Target, a lasso peptide biosynthesis PqqD family chaperone: MIRKQNISLHHTIVQGKGNIVSNMDGEKVMLSIQNGKYYNLGEMGGTIWDFIENPTSVTQLVAALISEYEVEQSTCEEQVISFLELLLEENLVEIVEGRNK

Starting nanobody, numbered sequentially along the chain: DVQLVESGGGLVQPGGSLRLSCAASGRTFSLYVMGWFRQAPGKEREFIGAIEGMPGFTRYAVSEKGRFTISRDNSKNTLYLQMNSLRPEDTAVYYCAAGKPIRLLDIPENYDYWGQGTLVTVSS

Structure prediction before any mutation:
Amino acid sequence: MIRKQNISLHHTIVQGKGNIVSNMDGEKVMLSIQNGKYYNLGEMGGTIWDFIENPTSVTQLVAALISEYEVEQSTCEEQVISFLELLLEENLVEIVEGRNK
Amino acid sequence: DVQLVESGGGLVQPGGSLRLSCAASGRTFSLYVMGWFRQAPGKEREFIGAIEGMPGFTRYAVSEKGRFTISRDNSKNTLYLQMNSLRPEDTAVYYCAAGKPIRLLDIPENYDYWGQGTLVTVSS
Repeated sequence: MIRKQNISLHHTIVQGKGNIVSNMDGEKVMLSIQNGKYYNLGEMGGTIWDFIENPTSVTQLVAALISEYEVEQSTCEEQVISFLELLLEENLVEIVEGRNK
Repeated sequence: DVQLVESGGGLVQPGGSLRLSCAASGRTFSLYVMGWFRQAPGKEREFIGAIEGMPGFTRYAVSEKGRFTISRDNSKNTLYLQMNSLRPEDTAVYYCAAGKPIRLLDIPENYDYWGQGTLVTVSS
């Protein structure tokens, strides 16, 4: 189920490398060279993608989205986590731990 | 799981209009991209357009731009397809479908759930 995915509010997420992105009529379309696939991030998903160009916590990402869109906190959290988990499944993003141990 | 039920199909004369509905179950509606497809006799399923779960951004197939409008009513978890200026070649079974975001929208294999379809017949 969704809660068994690898992403929580406290995780920090960043774009994976090797992806080419284009805007098409207000939505972002991406080519993953490594996966050999095209993806449609959409408009909101494209905004999420832009916010994680640099490592960004899920909490920070949700706060930024709420300030830009009229979306309730818990709804935004659920949708963002679900979206990020799909990206993670496709190896398009990385969870950043911040340091080596 | 997602359940999808189309309705509103029927017989319409050329030049007429018809509004199709797709009722979606539960909150899963908001997590999915919703698409409309059609399948004419003897042909493969054809993409019409799609709408994102959040914030409702729409994309249409190039060939049908301007005659068809996709919309949704969030309070009813219902997707709509408004079809205007109908032609005999629009005769088909119309399907709604739900798929995960991030996939290309115009490929039927990218949609995990499908309604049973509603027949639209455009004939004089």

All structures and effects on binding were computed with a model, and none was measured.

## Mutant 1: L105R

L105, in the binder's CDR3, only grazed target E27 and N40. Arginine here was predicted to impair binding severely, so the starting design remained the parent. The mutant could not be placed reliably on the target, and leucine's faint contacts did not explain so large an effect.

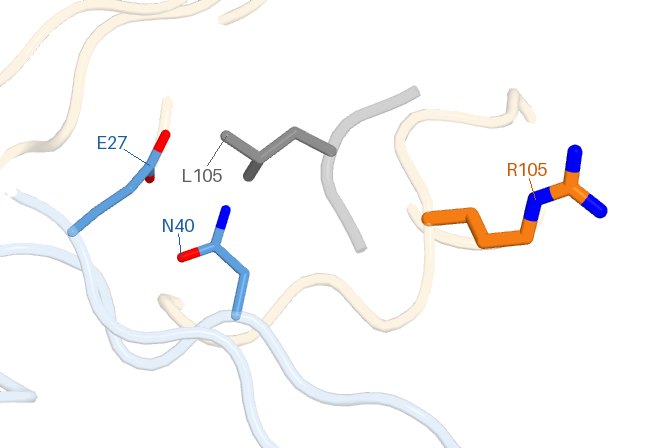
L105R overlaid on the parent's pose, with the old side chain in gray, the new one in orange, and target E27 and N40 in blue. Each close-up shows one of several predicted models, with close polar atoms joined by dashes; the description keeps to bonds found in a majority of the models.

## Mutant 2: I102N and R103Q

In CDR3, I102 nestled among target Y39, F83, L86 and L87 and made a backbone-to-backbone hydrogen bond with N40, which binder R103 only brushed. Together the mutations were predicted to impair binding greatly. No dependable pose emerged. Polar asparagine probably suited that hydrophobic patch poorly, although neither mutation was tested alone.

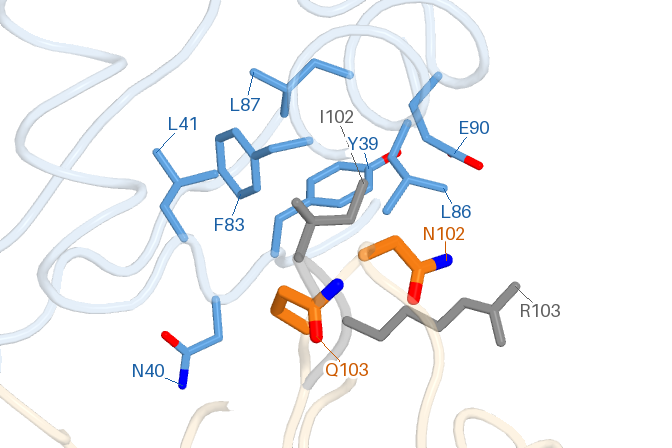
I102N and R103Q overlaid on the parent's pose, near target Y39, N40, F83 and L86.

## Mutant 3: M54W and I102T

M54 in CDR2 lay against target M44 and Q79, while binder I102 occupied the patch around target F83. This pair was predicted to impair binding sharply, leaving the new contacts uncertain. Tryptophan may have been too bulky, or threonine too small and polar, or both.

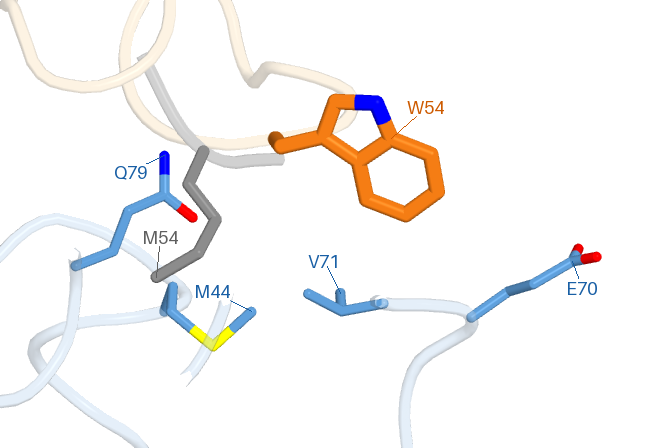
M54W superimposed on the parent's pose, with target M44, E70, V71 and Q79.

## Mutant 4: P55A and L104N

P55 in CDR2 rested on target M44, and L104 in CDR3 on target Y38 and Y39. Replacing both was predicted to impair binding heavily, and the model found no convincing complex. Alanine could have loosened a loop that proline had stiffened, while asparagine would offer the two tyrosine rings less nonpolar surface.

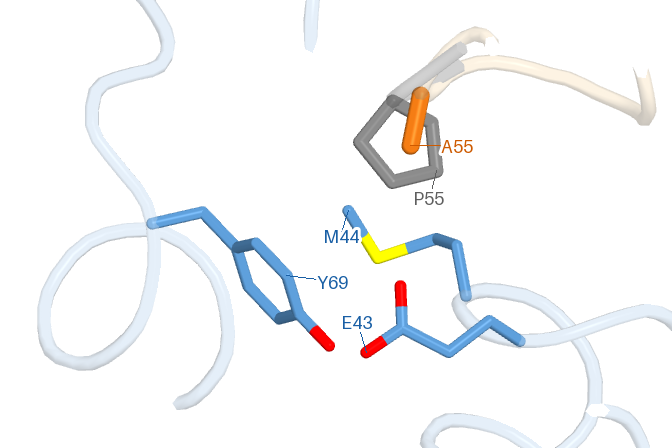
P55A superimposed on the parent's pose, beside target E43, M44 and Y69.

## Mutant 5: I102P

Binder I102 engaged the target's hydrophobic patch through its side chain and target N40 through its backbone. Proline at this position alone was predicted to impair binding drastically. No trustworthy pose was obtained. Proline lacks an amide hydrogen and restricts the main chain, so it may have disturbed both the backbone pairing and the packing.

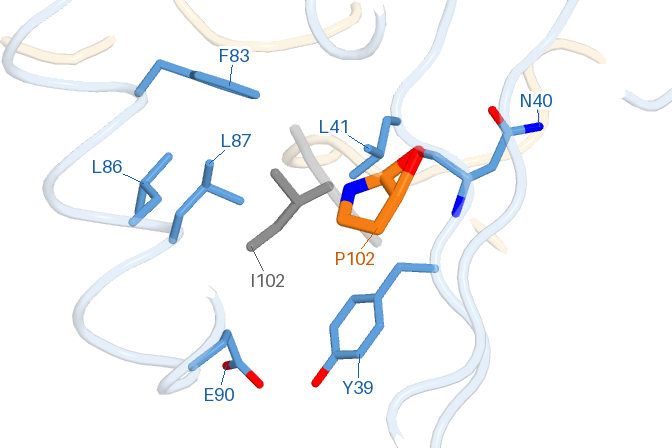
I102P among target Y39, N40, F83, L86 and L87.

## Mutant 6: E52N and I102F

E52 in CDR2 sat against target G42 and hydrogen-bonded to the backbone of E43, while binder I102 met target Y39, F83, L86 and L87. The double mutation was predicted to impair binding strongly, with no settled pose. Phenylalanine kept the hydrophobic character but might have had the wrong shape, an effect that could not be separated from the loss of glutamate.

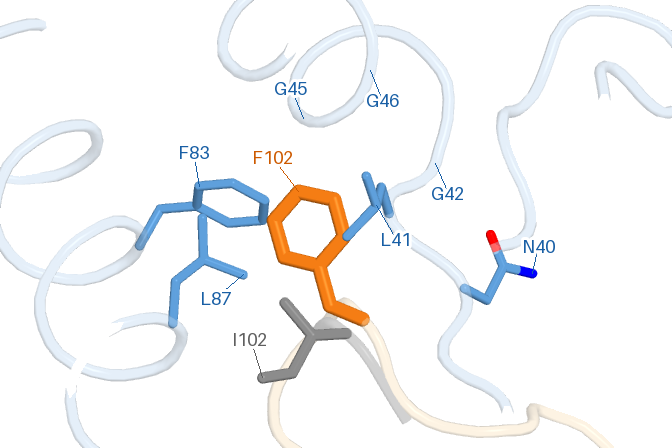
I102F laid onto the parent's pose, with target N40, L41, F83 and L87.

## Mutant 7: E52S and I102R

Serine replaced binder E52 beside target G42 and E43, and arginine replaced I102 in the hydrophobic patch. In the prediction, binding was severely impaired. The new contacts could not be assigned. Burying a charge among nonpolar side chains is usually costly, and serine may also have fallen short of the target backbone.

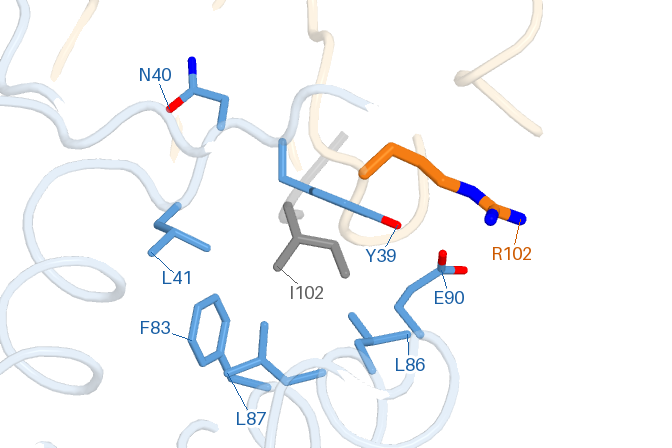
I102R laid onto the parent's pose, among target Y39, F83, L86, L87 and E90.

## Mutant 8: E52N

This mutant changed only E52, the binder's hydrogen-bond partner for the backbone of target E43. It was predicted to impair binding greatly and yielded no reliable pose. The shorter, neutral asparagine plausibly could not reproduce glutamate's bond. E52N could therefore have accounted for mutant 6 by itself, leaving the effect of I102F open.

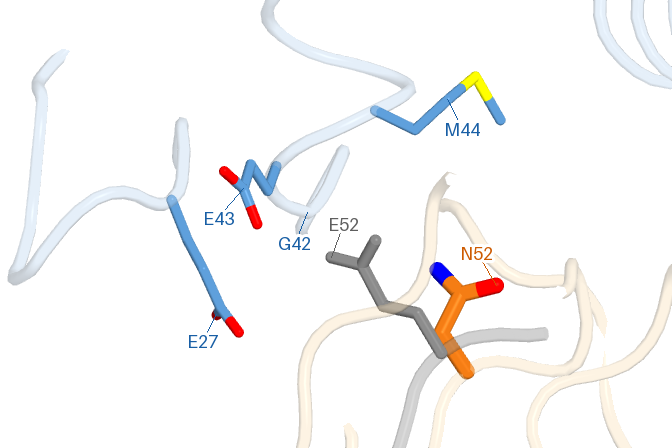
E52N beside target E27, G42, E43 and M44.

## Mutant 9: E52S and I102L

Binder E52, next to target G42 and E43, became serine, and I102, on the patch around target F83, became its isomer leucine. The combination was predicted to impair binding steeply. Its placement on the target was uncertain. Given the sensitivity of position 52, this did not show that leucine itself was unsuitable at 102.

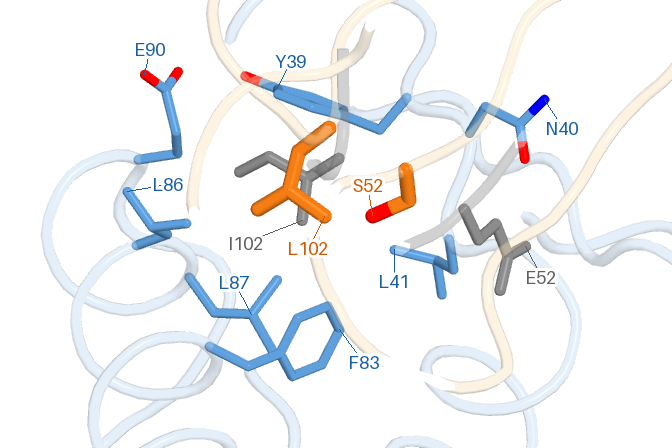
The I102L and E52S mutant, with target Y39, N40, F83, L86 and L87.

## Mutant 10: M54T

The binder's M54 side chain reached target M44 and Q79. Shortening it to threonine was predicted to impair binding severely, and no clear pose remained. A small side chain bearing a hydroxyl probably supplied too little hydrophobic surface to the target's methionine.

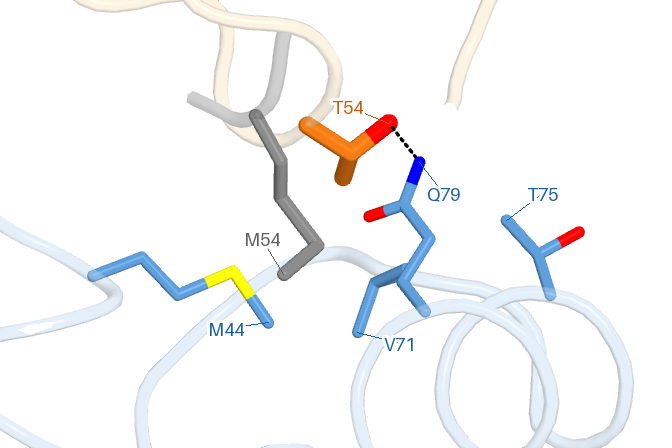
M54T near target M44, V71, T75 and Q79.

## Mutant 11: I102T and L105Q

Two aliphatic CDR3 residues became polar: I102, seated in the hydrophobic patch, and L105, at the fringe of target E27 and N40. Binding was predicted to be heavily impaired, and the complex was poorly defined. Lost packing at 102 seemed a reasonable cause, but mutant 1 had shown that position 105 could matter too.

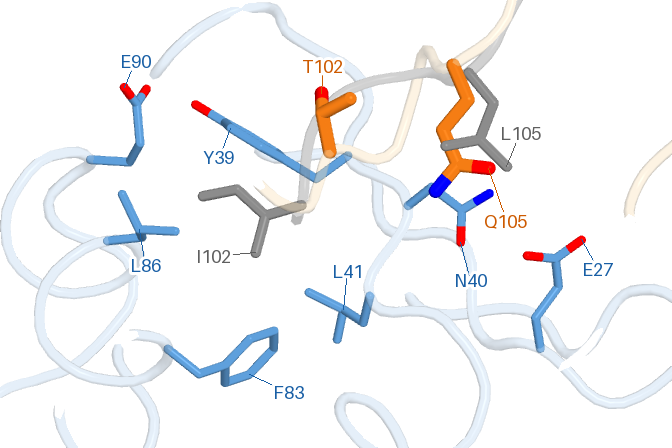
I102T and L105Q overlaid on the parent's pose, with target E27, Y39, N40, F83 and L86.

## Mutant 12: E52L and L104T

In the parent, E52 bonded to the backbone of target E43, and L104 leaned on target Y38 and Y39. These mutations were predicted to impair binding sharply. The model could not position the mutant with confidence. Leucine's side chain cannot hydrogen-bond and threonine would cover less of the tyrosines, so either could have contributed.

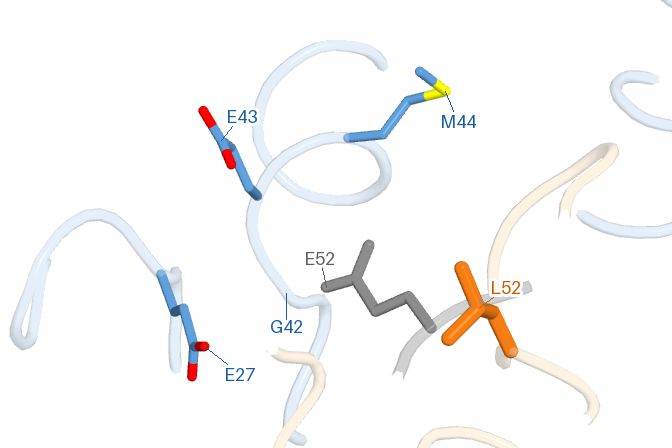
E52L next to target E27, G42, E43 and M44.

## Mutant 13: P101R

P101 in CDR3 pressed against F83 and L86 on a target helix. Arginine in its place was predicted to impair binding drastically, with no credible pose. The compact proline ring probably both fitted this nonpolar surface and held neighbouring I102 in position, roles for which a flexible, charged residue is poorly suited.

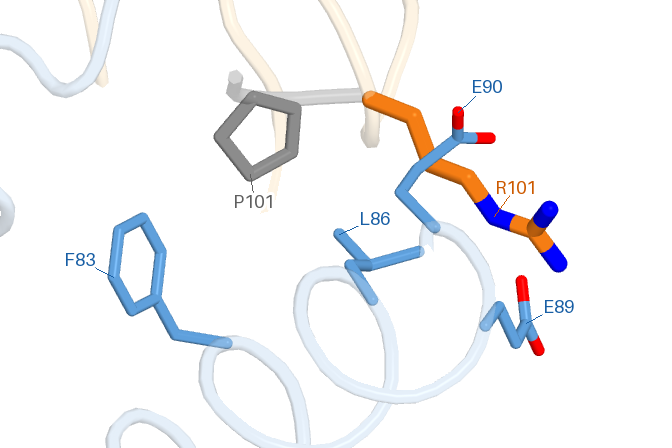
P101R superimposed on the parent's pose, near target F83, L86, E89 and E90.

## Mutant 14: R103Y

R103 in CDR3 made only glancing contact with target N40. Tyrosine here was predicted to improve binding greatly, and this mutant replaced the starting design as the parent. Y103 lay against target Y39 and hydrogen-bonded to E90, although binder I102 lost its contact with target L87. The gain likely arose because the ring extended the hydrophobic contact while its hydroxyl could reach the carboxylate at the edge of the patch.

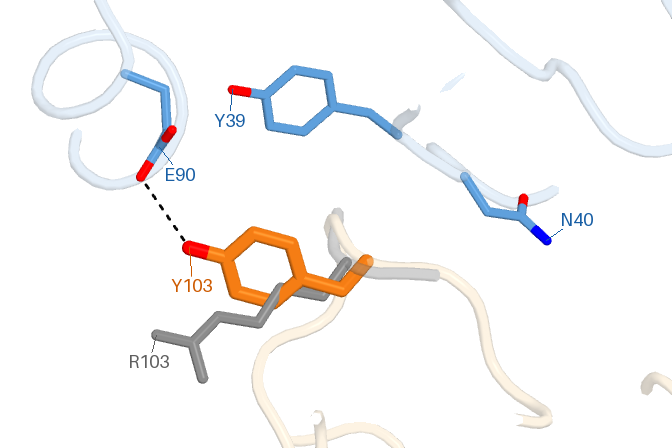
R103Y with target Y39, N40 and E90.

## Mutant 15: M54I and F57S

In the new parent's CDR2, M54 touched target M44, V71, C76 and Q79, and F57 covered target E43, M44 and Y69. The pair was predicted to improve binding, and both mutations were carried forward. I54 kept the contacts with M44, V71 and Q79, while S57 traded the ring's packing for a hydrogen bond to E43. Binder E52 and P55 also settled against target E43, though E52 now lay near the like charge of target E27.

Isoleucine, unlike the similarly branched threonine, is wholly nonpolar, and the small serine may have let the loop sit closer. Neither mutation could be credited separately.

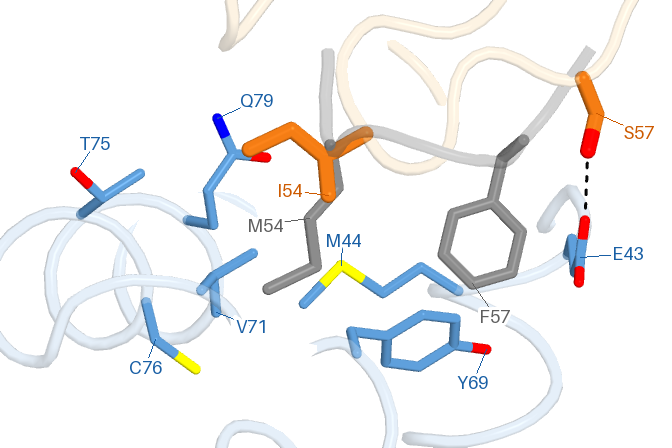
M54I and F57S among target E43, M44, Y69, V71, C76 and Q79.

## Mutant 16: E52T

Binder E52 lay close to two acidic target residues, E27 and E43, while touching G42 and E43 and bonding to the E43 backbone. Neutral threonine was predicted to impair binding severely and was not kept. T52 made no lasting contact with the target. Packing was also lost between binder P55 and target E43, and between binder T28 and L31 and target E78. Glutamate's reach and hydrogen bond apparently outweighed any charge repulsion and may have helped seat both CDR1 and CDR2.

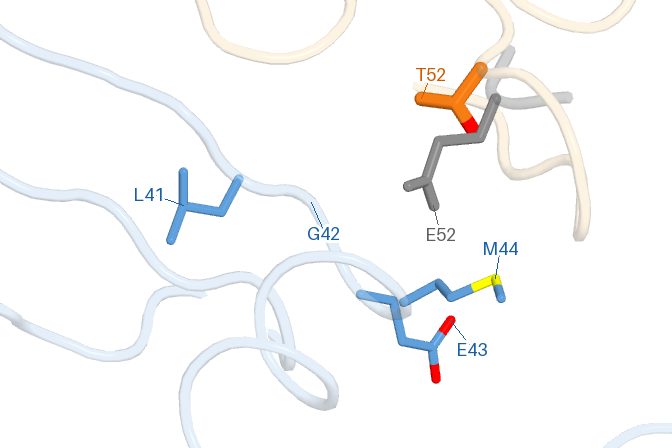
E52T beside target L41, G42, E43 and M44.

## Mutant 17: L105R

Binder L105 still only skimmed target E27 and N40 in the parent carrying R103Y, M54I and F57S. Here arginine was predicted to improve binding, and the mutant became the parent. R105 lay along target N40 and hydrogen-bonded to its backbone. The same mutation had been strongly disfavored in mutant 1, which suggested that arginine could make use of this site only once the rest of the interface was better anchored.

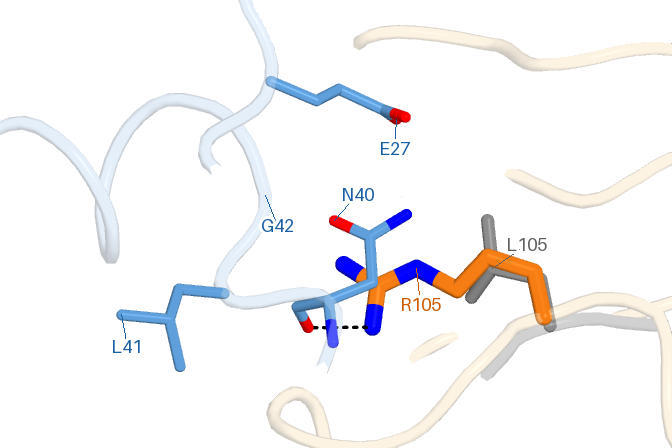
L105R near target E27, N40, L41 and G42.

## Mutant 18: T28K

T28 in CDR1 touched target E78 and formed a hydrogen bond with it. Lysine was predicted to leave binding essentially unchanged, so the parent kept threonine. K28 stayed against E78 and made a salt bridge. Exchanging one polar interaction for another probably gained little, since ordering and desolvating a lysine can offset the attraction between charges.

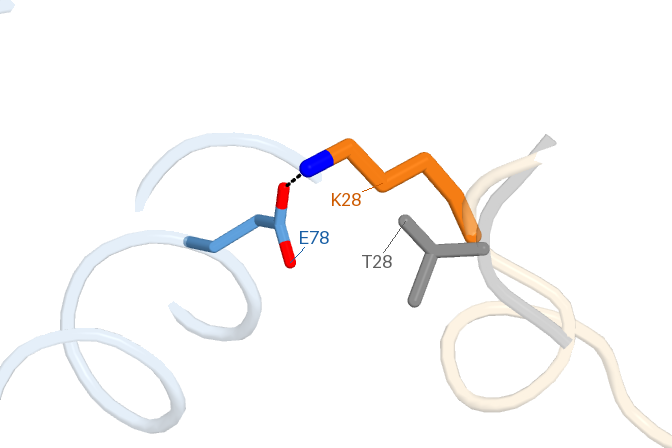
T28K with target E78.

## Mutant 19: R105N

The parent's R105 rested on target N40 and bonded to its backbone. A change to asparagine was predicted to impair binding, and arginine was retained. N105 made only marginal contact with target E27 and N40, much as leucine had. Although able to donate hydrogen bonds, it was probably too short to reach the same backbone site.

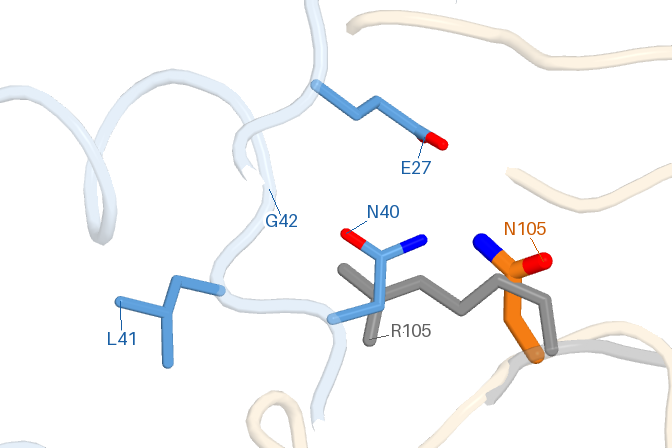
R105N near target E27, N40, L41 and G42.

## The best design

The top-ranked variant was mutant 17, whose combination of M54I, F57S, R103Y and L105R was predicted to improve binding greatly over the starting nanobody.

Its sequence: DVQLVESGGGLVQPGGSLRLSCAASGRTFSLYVMGWFRQAPGKEREFIGAIEGIPGSTRYAVSEKGRFTISRDNSKNTLYLQMNSLRPEDTAVYYCAAGKPIYLRDIPENYDYWGQGTLVTVSS

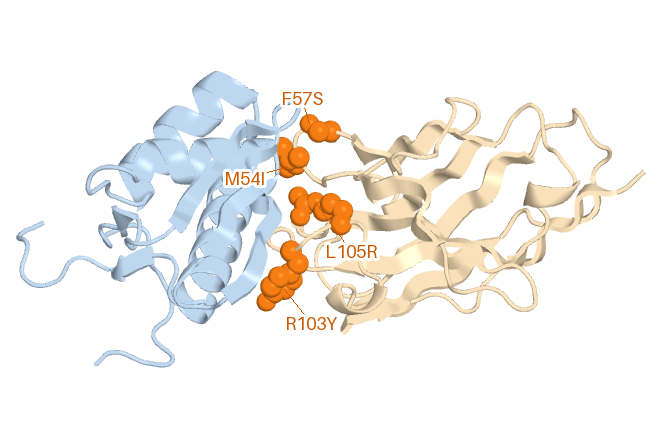
The whole final complex, with the target in pale blue, the binder in pale orange, and the side chains from M54I, F57S, R103Y and L105R as orange spheres.

## What the target wanted from a binder

The predictions favored a hydrophobic CDR3 core, with P101 and I102 on target F83 and L86, L104 on target Y38, and the I102 backbone paired with target N40. Beside this core, they favored an aromatic hydrogen-bond donor at 103, spanning target Y39 and E90. A long donor at 105, arginine, reached the N40 backbone but was favored only with the other retained mutations present.

In CDR2, the model preferred glutamate at 52 for its bond to the target E43 backbone, despite the acidic surroundings. It also preferred a nonpolar side chain at 54 against target M44 and V71, with isoleucine ranking best in combination with serine at 57. In CDR1, threonine and lysine at 28 served target E78 about equally well.

The clearest changes to avoid, each predicted to impair binding on its own, were shorter neutral residues at 52, threonine at 54, arginine at 101, proline at 102 and asparagine in place of arginine at 105. Every other replacement of I102, and both polar replacements of L104, also ranked poorly, though always alongside a second mutation.